A leucine next to the N-terminal methionine of HicA, from Thermodesulfobacteriota, stood out in the modelled binding site: side chains from all three CDRs and the framework of the starting nanobody (VHH) gathered around it. The rest of the site was made mainly of helix surfaces and a loop near the target's C-terminus.

Target sequence: MLALNSRQRKTLERIYAEPTRSDVTWPEVRALLEACGASVKEGRGSRVRIGLGAFMLNMHTPHPQKEMKKYMVELAREFLAKIGVGPERE

Starting nanobody: ELQLVESGGGLVQAGGSLTVSCAASGRTSGIFLMGWSRQAPGKERELVAVISIGGITKYADTVKGRFTISRDNAKNTLYLQMNSLKPEDTAMYYCAAQEFVRSIREYWGQGTQVTVSG

The predicted pose of the binder on its target:
């Protein structure tokens, strides 16, 4: 089996869904990012730093809810696209 | 639809090097992740290395520093360069791909045998 399990693959599909979903949760996205080899470091407050190789994303996570706002999902999508995880763009 | 065919396995002396290849054919445009797994006799299949279409790689600790995964996107071919081979690397090596068009699907090759003697 490759790095992503079936749950993580479904999360990836949901991150790329159009229109952007409002029901994607931070724990799901974190698990997917870590499965892809990214580091996820929590900072003060709701800040997180996500890194893989030369690519980095700083963002705020949802609080107190688990559901991410649509723009947060779009930031995660952009990061995944930069590291080559997602549908072929061509 | 998507088919994966490994090649390049064989017998090699301990300390030697070998490259295995995996040719992807059929509809390849949706592949976002490819990788190698291996299965030794009596053992469970284990992940060896993965590479994303953007070139991000991850390796199992047991092969890090010795093995290099790479991909030729123009030829839709995945490679695993294996250096400093040990008898413990003896296994059937399987190519795998994850494809994302509407949903994500996973494909496996039939494997190529690598035997490290001695």
């Amino acid at each position: 089996m490759l790095a992503l399990n079936s749950r993580q693959r479904k999360t990836l599909e949901r991150i790329y869904a159009e229109p952007t979903r409002s029901d994607v949760t931070w724990p799901e996205v974190r698990a997917l990012l870590e499965a892809c080899g990214a580091s996820v470091k929590e900072g003060r407050g709701s800040r997180v730093r996500i890194g893989l190789g030369a690519f980095m994303l700083n963002m705020h996570t949802p609080h107190p809810q688990k559901e991410m706002k649509k723009y947060m999902v779009e930031l995660a999508r952009e990061f995944l696209a930069k590291i080559g995880v997602g549908p072929e763009r061509e | 639809e998507l088919q994966l065919v490994e090649s390049g396995g064989g017998l090699v002396q301990a300390g030697g090097s070998l490259t295995v290849s995996c040719a992807a054919s059929g509809r390849t445009s949706g592949i976002f992740l490819m990788g190698w797994s291996r299965q030794a006799p009596g053992k469970e299949r284990e992940l060896v290395a993965v590479i994303s279409i953007g070139g991000i790689t991850k390796y199992a600790d047991t092969v890090k520093g010795r093995f290099t995964i790479s991909r030729d996107n123009a030829k839709n071919t995945l490679y695993l360069q294996m250096n400093s081979l040990k008898p413990e690397d003896t296994a059937m090596y399987y190519c795998a791909a994850q494809e994302f068009v509407r949903s994500i699907r996973e494909y496996w090759g039939q494997g190529t045998q690598v035997t490290v003697s001695g």

All structures and effects described here came from calculation, not from laboratory measurement. Residues are numbered sequentially along each chain, not by an antibody scheme. Each variant was made from, and compared with, the best nanobody so far, called the baseline.

S52N in CDR2, together with F100N in CDR3, was predicted to weaken binding. S52 had hydrogen-bonded to the backbone of target I83, while F100 lay among target L12, E13, Y16, G86 and P87. The variant could not be placed reliably. A small polar asparagine would probably cover that broad patch poorly, although the two replacements were not separated.

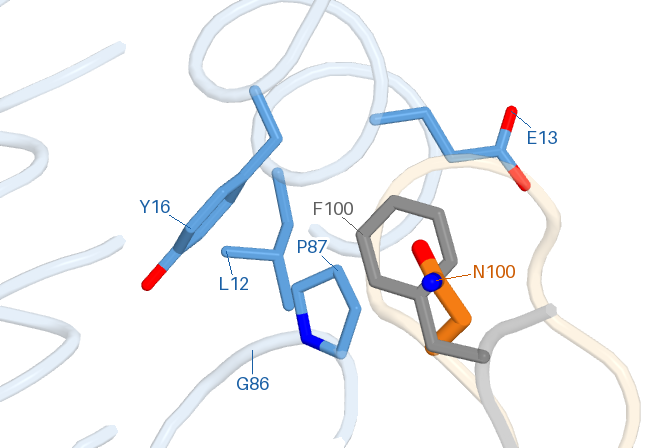
F100N, overlaid on the baseline pose, with the old side chain in gray, the new one in orange and target L12, E13, Y16, G86 and P87 in blue. These views use one predicted model apiece and draw its polar contacts as dashes; the discussion ignores those that don't recur across predictions.

For L33M in CDR1 with I104N in CDR3, predicted affinity was lower. L33 had touched target L2. I104 had rested on the target helix at R9, L12 and E13, with a hydrogen bond from its backbone to E13. No dependable pose emerged, so the loss of nonpolar contact with the helix was only one possible cause.

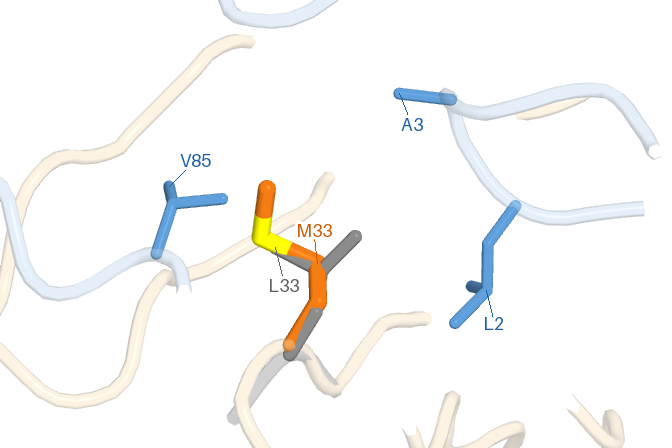
L33M, overlaid on the baseline pose, beside target L2, A3 and V85.

The combination of F32Q, I53L and I104T scored below the baseline. In CDR1, F32 had bridged target L4, L12 and V85, and in CDR2, I53 had leaned on target G84. The new contacts were uncertain. Two of the replacements put polar groups where hydrophobic side chains had fitted, which may explain the result.

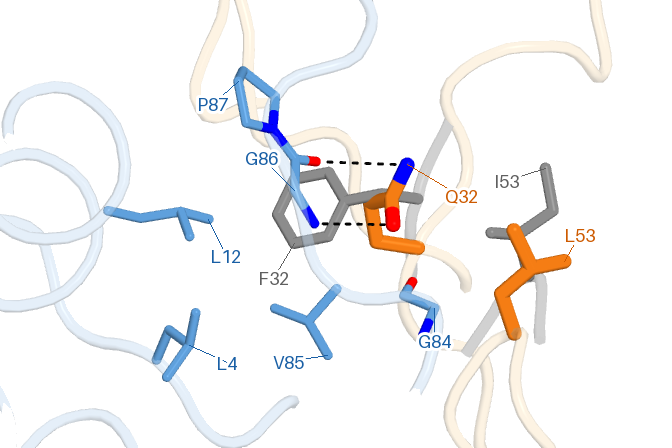
F32Q and I53L with target L4, L12 and G84 to P87.

S52F alone was predicted to bind far more tightly and became the baseline. The serine's hydrogen bond to the backbone of target I83 gave way to a phenyl ring lying against target C36 and V85, and binder V50 gained contact with target A3. The serine had apparently left a hydrophobic surface uncovered, and covering it was worth much more than the polar bond.

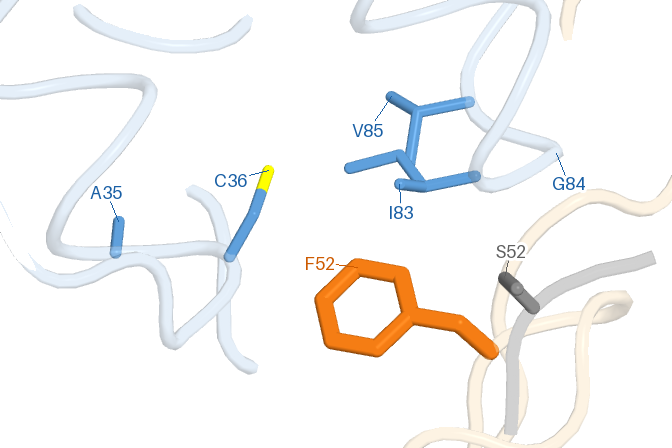
S52F with target A35, C36, I83, G84 and V85.

The predicted effect of F32M, V50L and S103G together was strongly negative. F32 had occupied its hydrophobic cluster, V50 had met target L2 and A3, and S103 had only grazed target E13. With no trustworthy model of the variant, the lost aromatic ring, crowding at position 50 and a more flexible CDR3 all remained plausible causes.

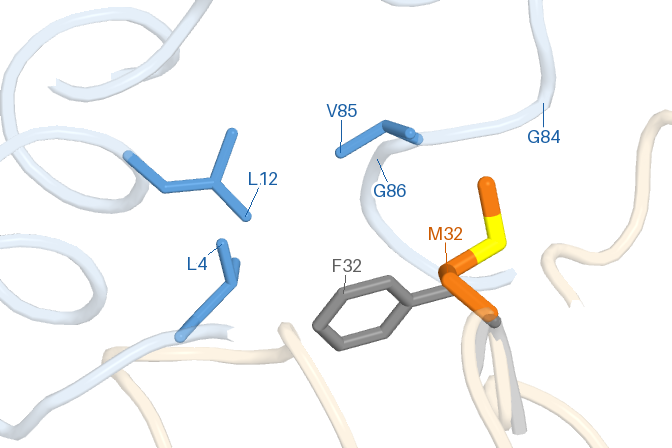
F32M, overlaid on the baseline pose, near target L4, L12 and V85.

S103M left predicted affinity essentially unchanged and was not kept. Like serine, methionine made only glancing contact with target E13, so the longer side chain seemed to find little to grip.

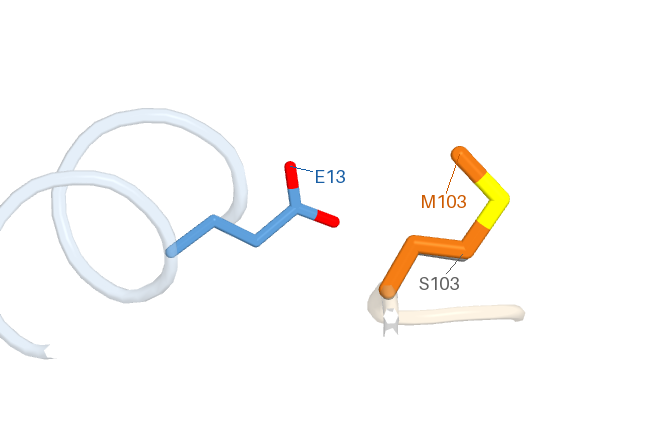
S103M beside target E13.

A variant with K58N and F100V was predicted to bind far more weakly. In CDR2, K58 had hydrogen-bonded to the backbone of target A35 and touched G37. Besides its broad ring contacts, F100 had shared a backbone-to-backbone hydrogen bond with target E88. The variant's pose was unresolved. Valine is hydrophobic but may be too short to span the target's helix and C-terminal loop, though F100 was again not replaced alone.

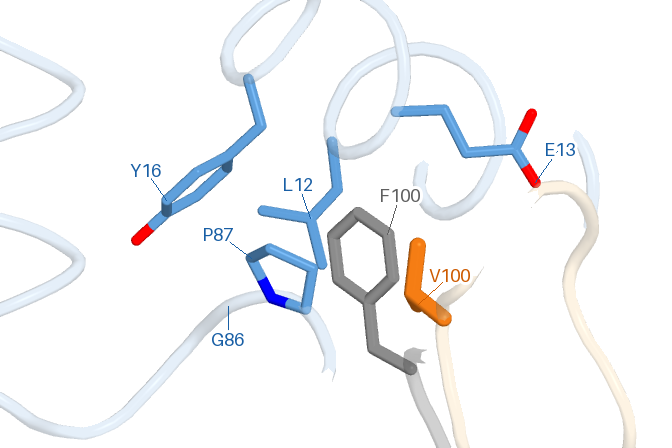
F100V with target L12, E13, Y16, G86 and P87.

K58V scored level with the baseline, which stayed in place. Valine gave up the hydrogen bond to target A35 and only brushed C36 and G37, while binder L33 picked up target L4. Either the lysine's bond contributed little or the new contact made up for it.

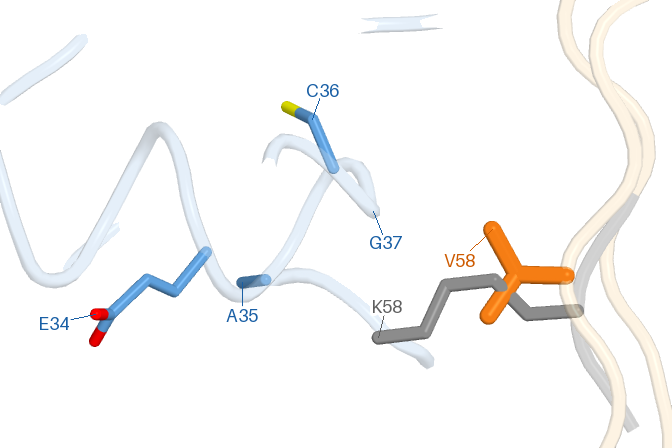
K58V with target E34, A35, C36 and G37.

On its own, L33Y was predicted to weaken binding greatly. Leucine had fitted against target L2 and A3, whereas the tyrosine variant had no convincing placement. The likeliest reading was that the space beside the target's N-terminal segment could not accommodate a large ring with a polar tip.

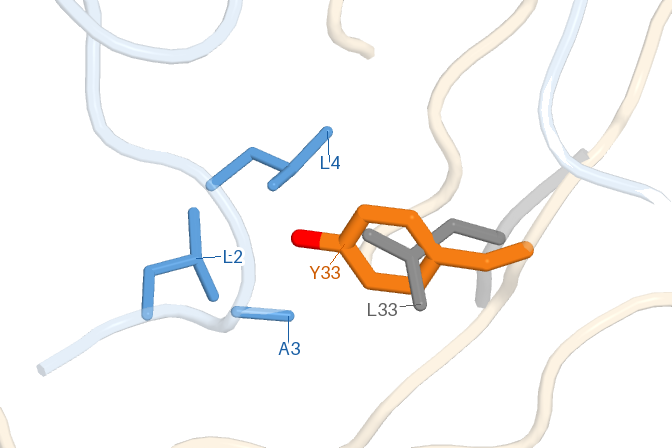
L33Y with target L2, A3 and L4.

With I53R and K58Q, predicted affinity was higher, and both replacements were carried forward. R53 kept the contact with target G84 and added hydrogen bonds to the backbones of G84 and G86. Q58 no longer rested on target G37 but bonded to the backbones of both A35 and C36. Glycines leave their main chain accessible, which probably suited a long hydrogen-bond donor such as arginine, but neither replacement could be credited separately.

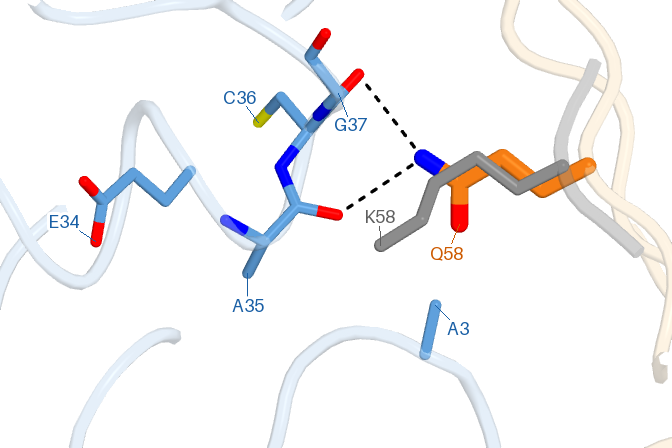
K58Q with target A3 and E34 to G37.

Three CDR3 replacements, Q98L, V101T and I104V, had a positive predicted effect and entered the baseline together. Q98 had hydrogen-bonded to the backbone of target L4 and touched R9; L98 instead lay against L2, L4 and R9. T101, like the valine before it, hardly reached target P87. V104 lost target L12 but retained R9, E13 and the backbone hydrogen bond. The contacts pointed to added hydrophobic packing at position 98, although no variant isolated it.

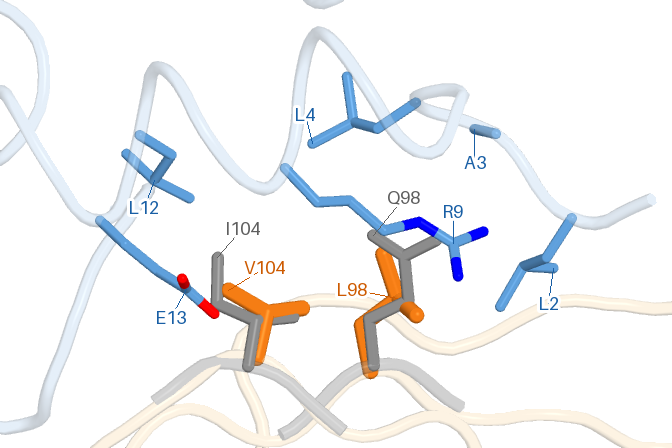
Q98L and I104V with target L2, A3, L4, R9, L12 and E13.

Combining L33V, F52W and E106A made no appreciable difference to predicted binding, and the set was not adopted. Position 33 moved its contact from target L2 to A3, and W52 reached target A3 and L4 as well as C36 and V85. A106 lost the glutamate's salt bridge to target R9. Elsewhere, binder S37 and W108 engaged target M1 and binder V104 reached target L12, while binder L47 lost target A3 and binder Q58 lost its bond to target C36. Gains and losses may have cancelled.

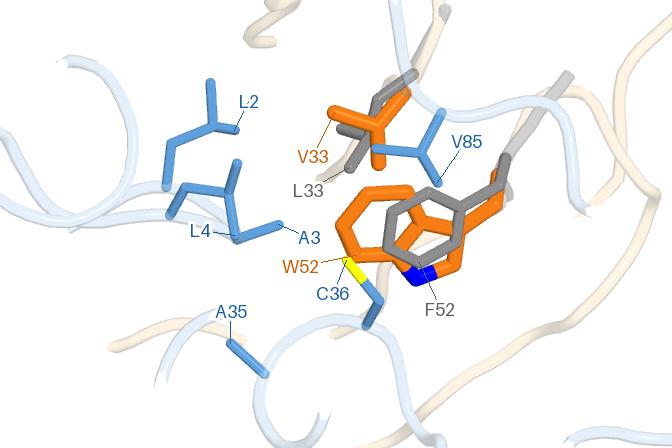
F52W and L33V with target L2, A3, L4, A35, C36 and V85.

The variant carrying Q58N and V104I was predicted to bind about as tightly as the baseline and did not replace it. The shorter N58 lost the hydrogen bonds to target A35 and C36 and had no stable contact, while I104 regained target L12. The two changes may have offset each other, or each may have mattered little, as K58V had suggested for position 58.

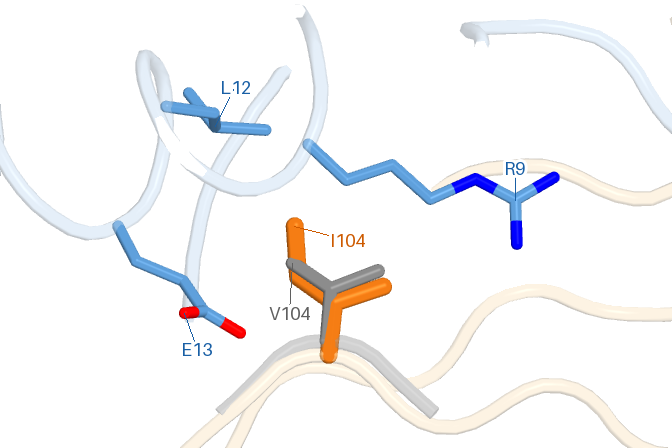
V104I with target R9, L12 and E13.

F52M with E106W scored far below the baseline. These replacements removed both the ring that covered target C36 and V85 and the charge that paired with target R9, and the resulting complex could not be modelled with confidence. Since an earlier variant had tolerated losing the salt bridge, the missing ring or the bulk of W106 seemed the more likely cause.

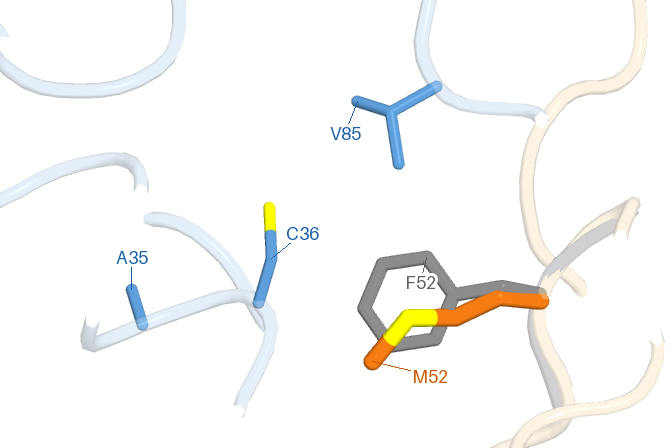
F52M, overlaid on the baseline pose, near target A35, C36 and V85.

The predicted effect of L33I was neutral, so leucine stayed. Isoleucine held on to target L2 and added L4, but binder L47 and V50 both lost target A3, and binder Q58 lost its bond to target A35. An aliphatic side chain of the same size appeared to redistribute contacts without a net gain.

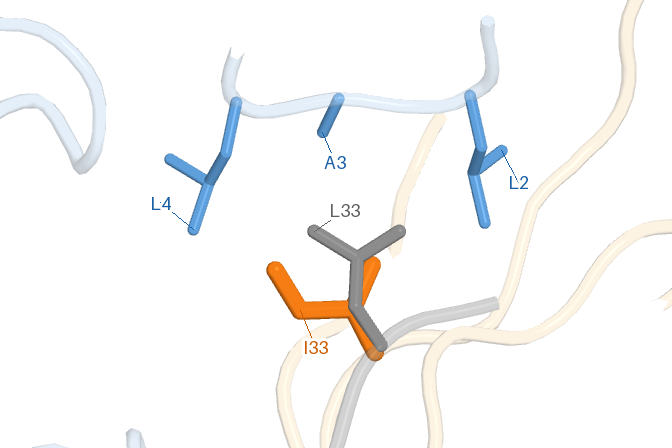
L33I with target L2, A3 and L4.

Predicted affinity stayed about the same with S103L, which was not retained. Leucine settled against target E13, which serine had only skimmed. As with methionine, extra nonpolar bulk beside this charged residue seemed to offer little.

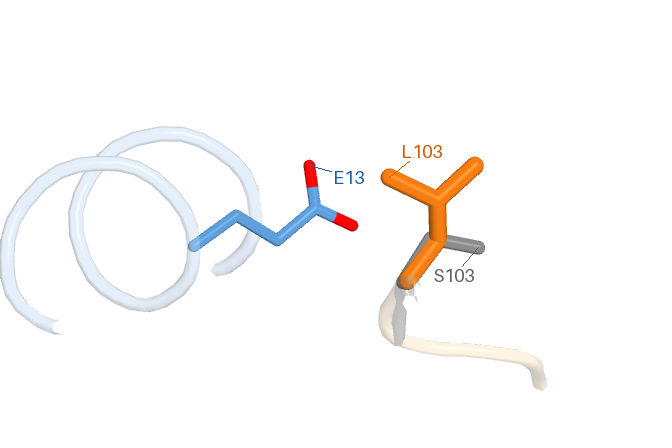
S103L beside target E13.

The best design overall carried S52F, I53R, K58Q, Q98L, V101T and I104V. It was predicted to bind far more tightly than the starting nanobody, and its interface was modelled with confidence.

Final sequence: ELQLVESGGGLVQAGGSLTVSCAASGRTSGIFLMGWSRQAPGKERELVAVIFRGGITQYADTVKGRFTISRDNAKNTLYLQMNSLKPEDTAMYYCAALEFTRSVREYWGQGTQVTVSG

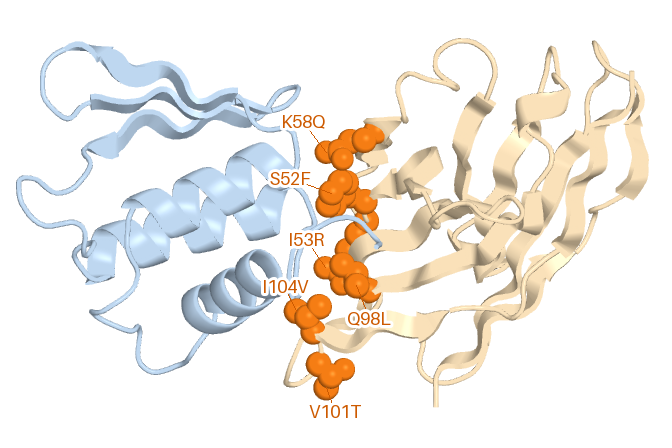
The whole final complex, with the target in pale blue, the binder in pale orange and the side chains that differ from the start as orange spheres.

Taken together, the predictions favored a binder with a hydrophobic center built on aromatic side chains. The clearest case was phenylalanine at binder position 52, against target C36 and V85; tryptophan was also tolerated there in one combination. Binder F32 covered target L4, L12 and V85, and binder F100 spanned the target's helix and C-terminal loop. Every variant lacking either ring scored lower, though each also carried other replacements.

Around the target's N-terminal L2 to L4, the predictions favored aliphatic side chains: leucine or isoleucine at binder position 33 and, as part of a set, leucine at 98. Valine or isoleucine at binder position 104 suited the target helix. Polar contacts completed the best design, with binder R53 and Q58 bonding to the target backbone, binder S29 to target E88 and binder E106 to target R9. Binder positions 58 and 103 accepted quite different side chains with little predicted change. The predictions argued most directly against tyrosine at position 33 and, on the evidence of combined replacements, against polar side chains at 104 and against giving up the rings at 32, 52 or 100.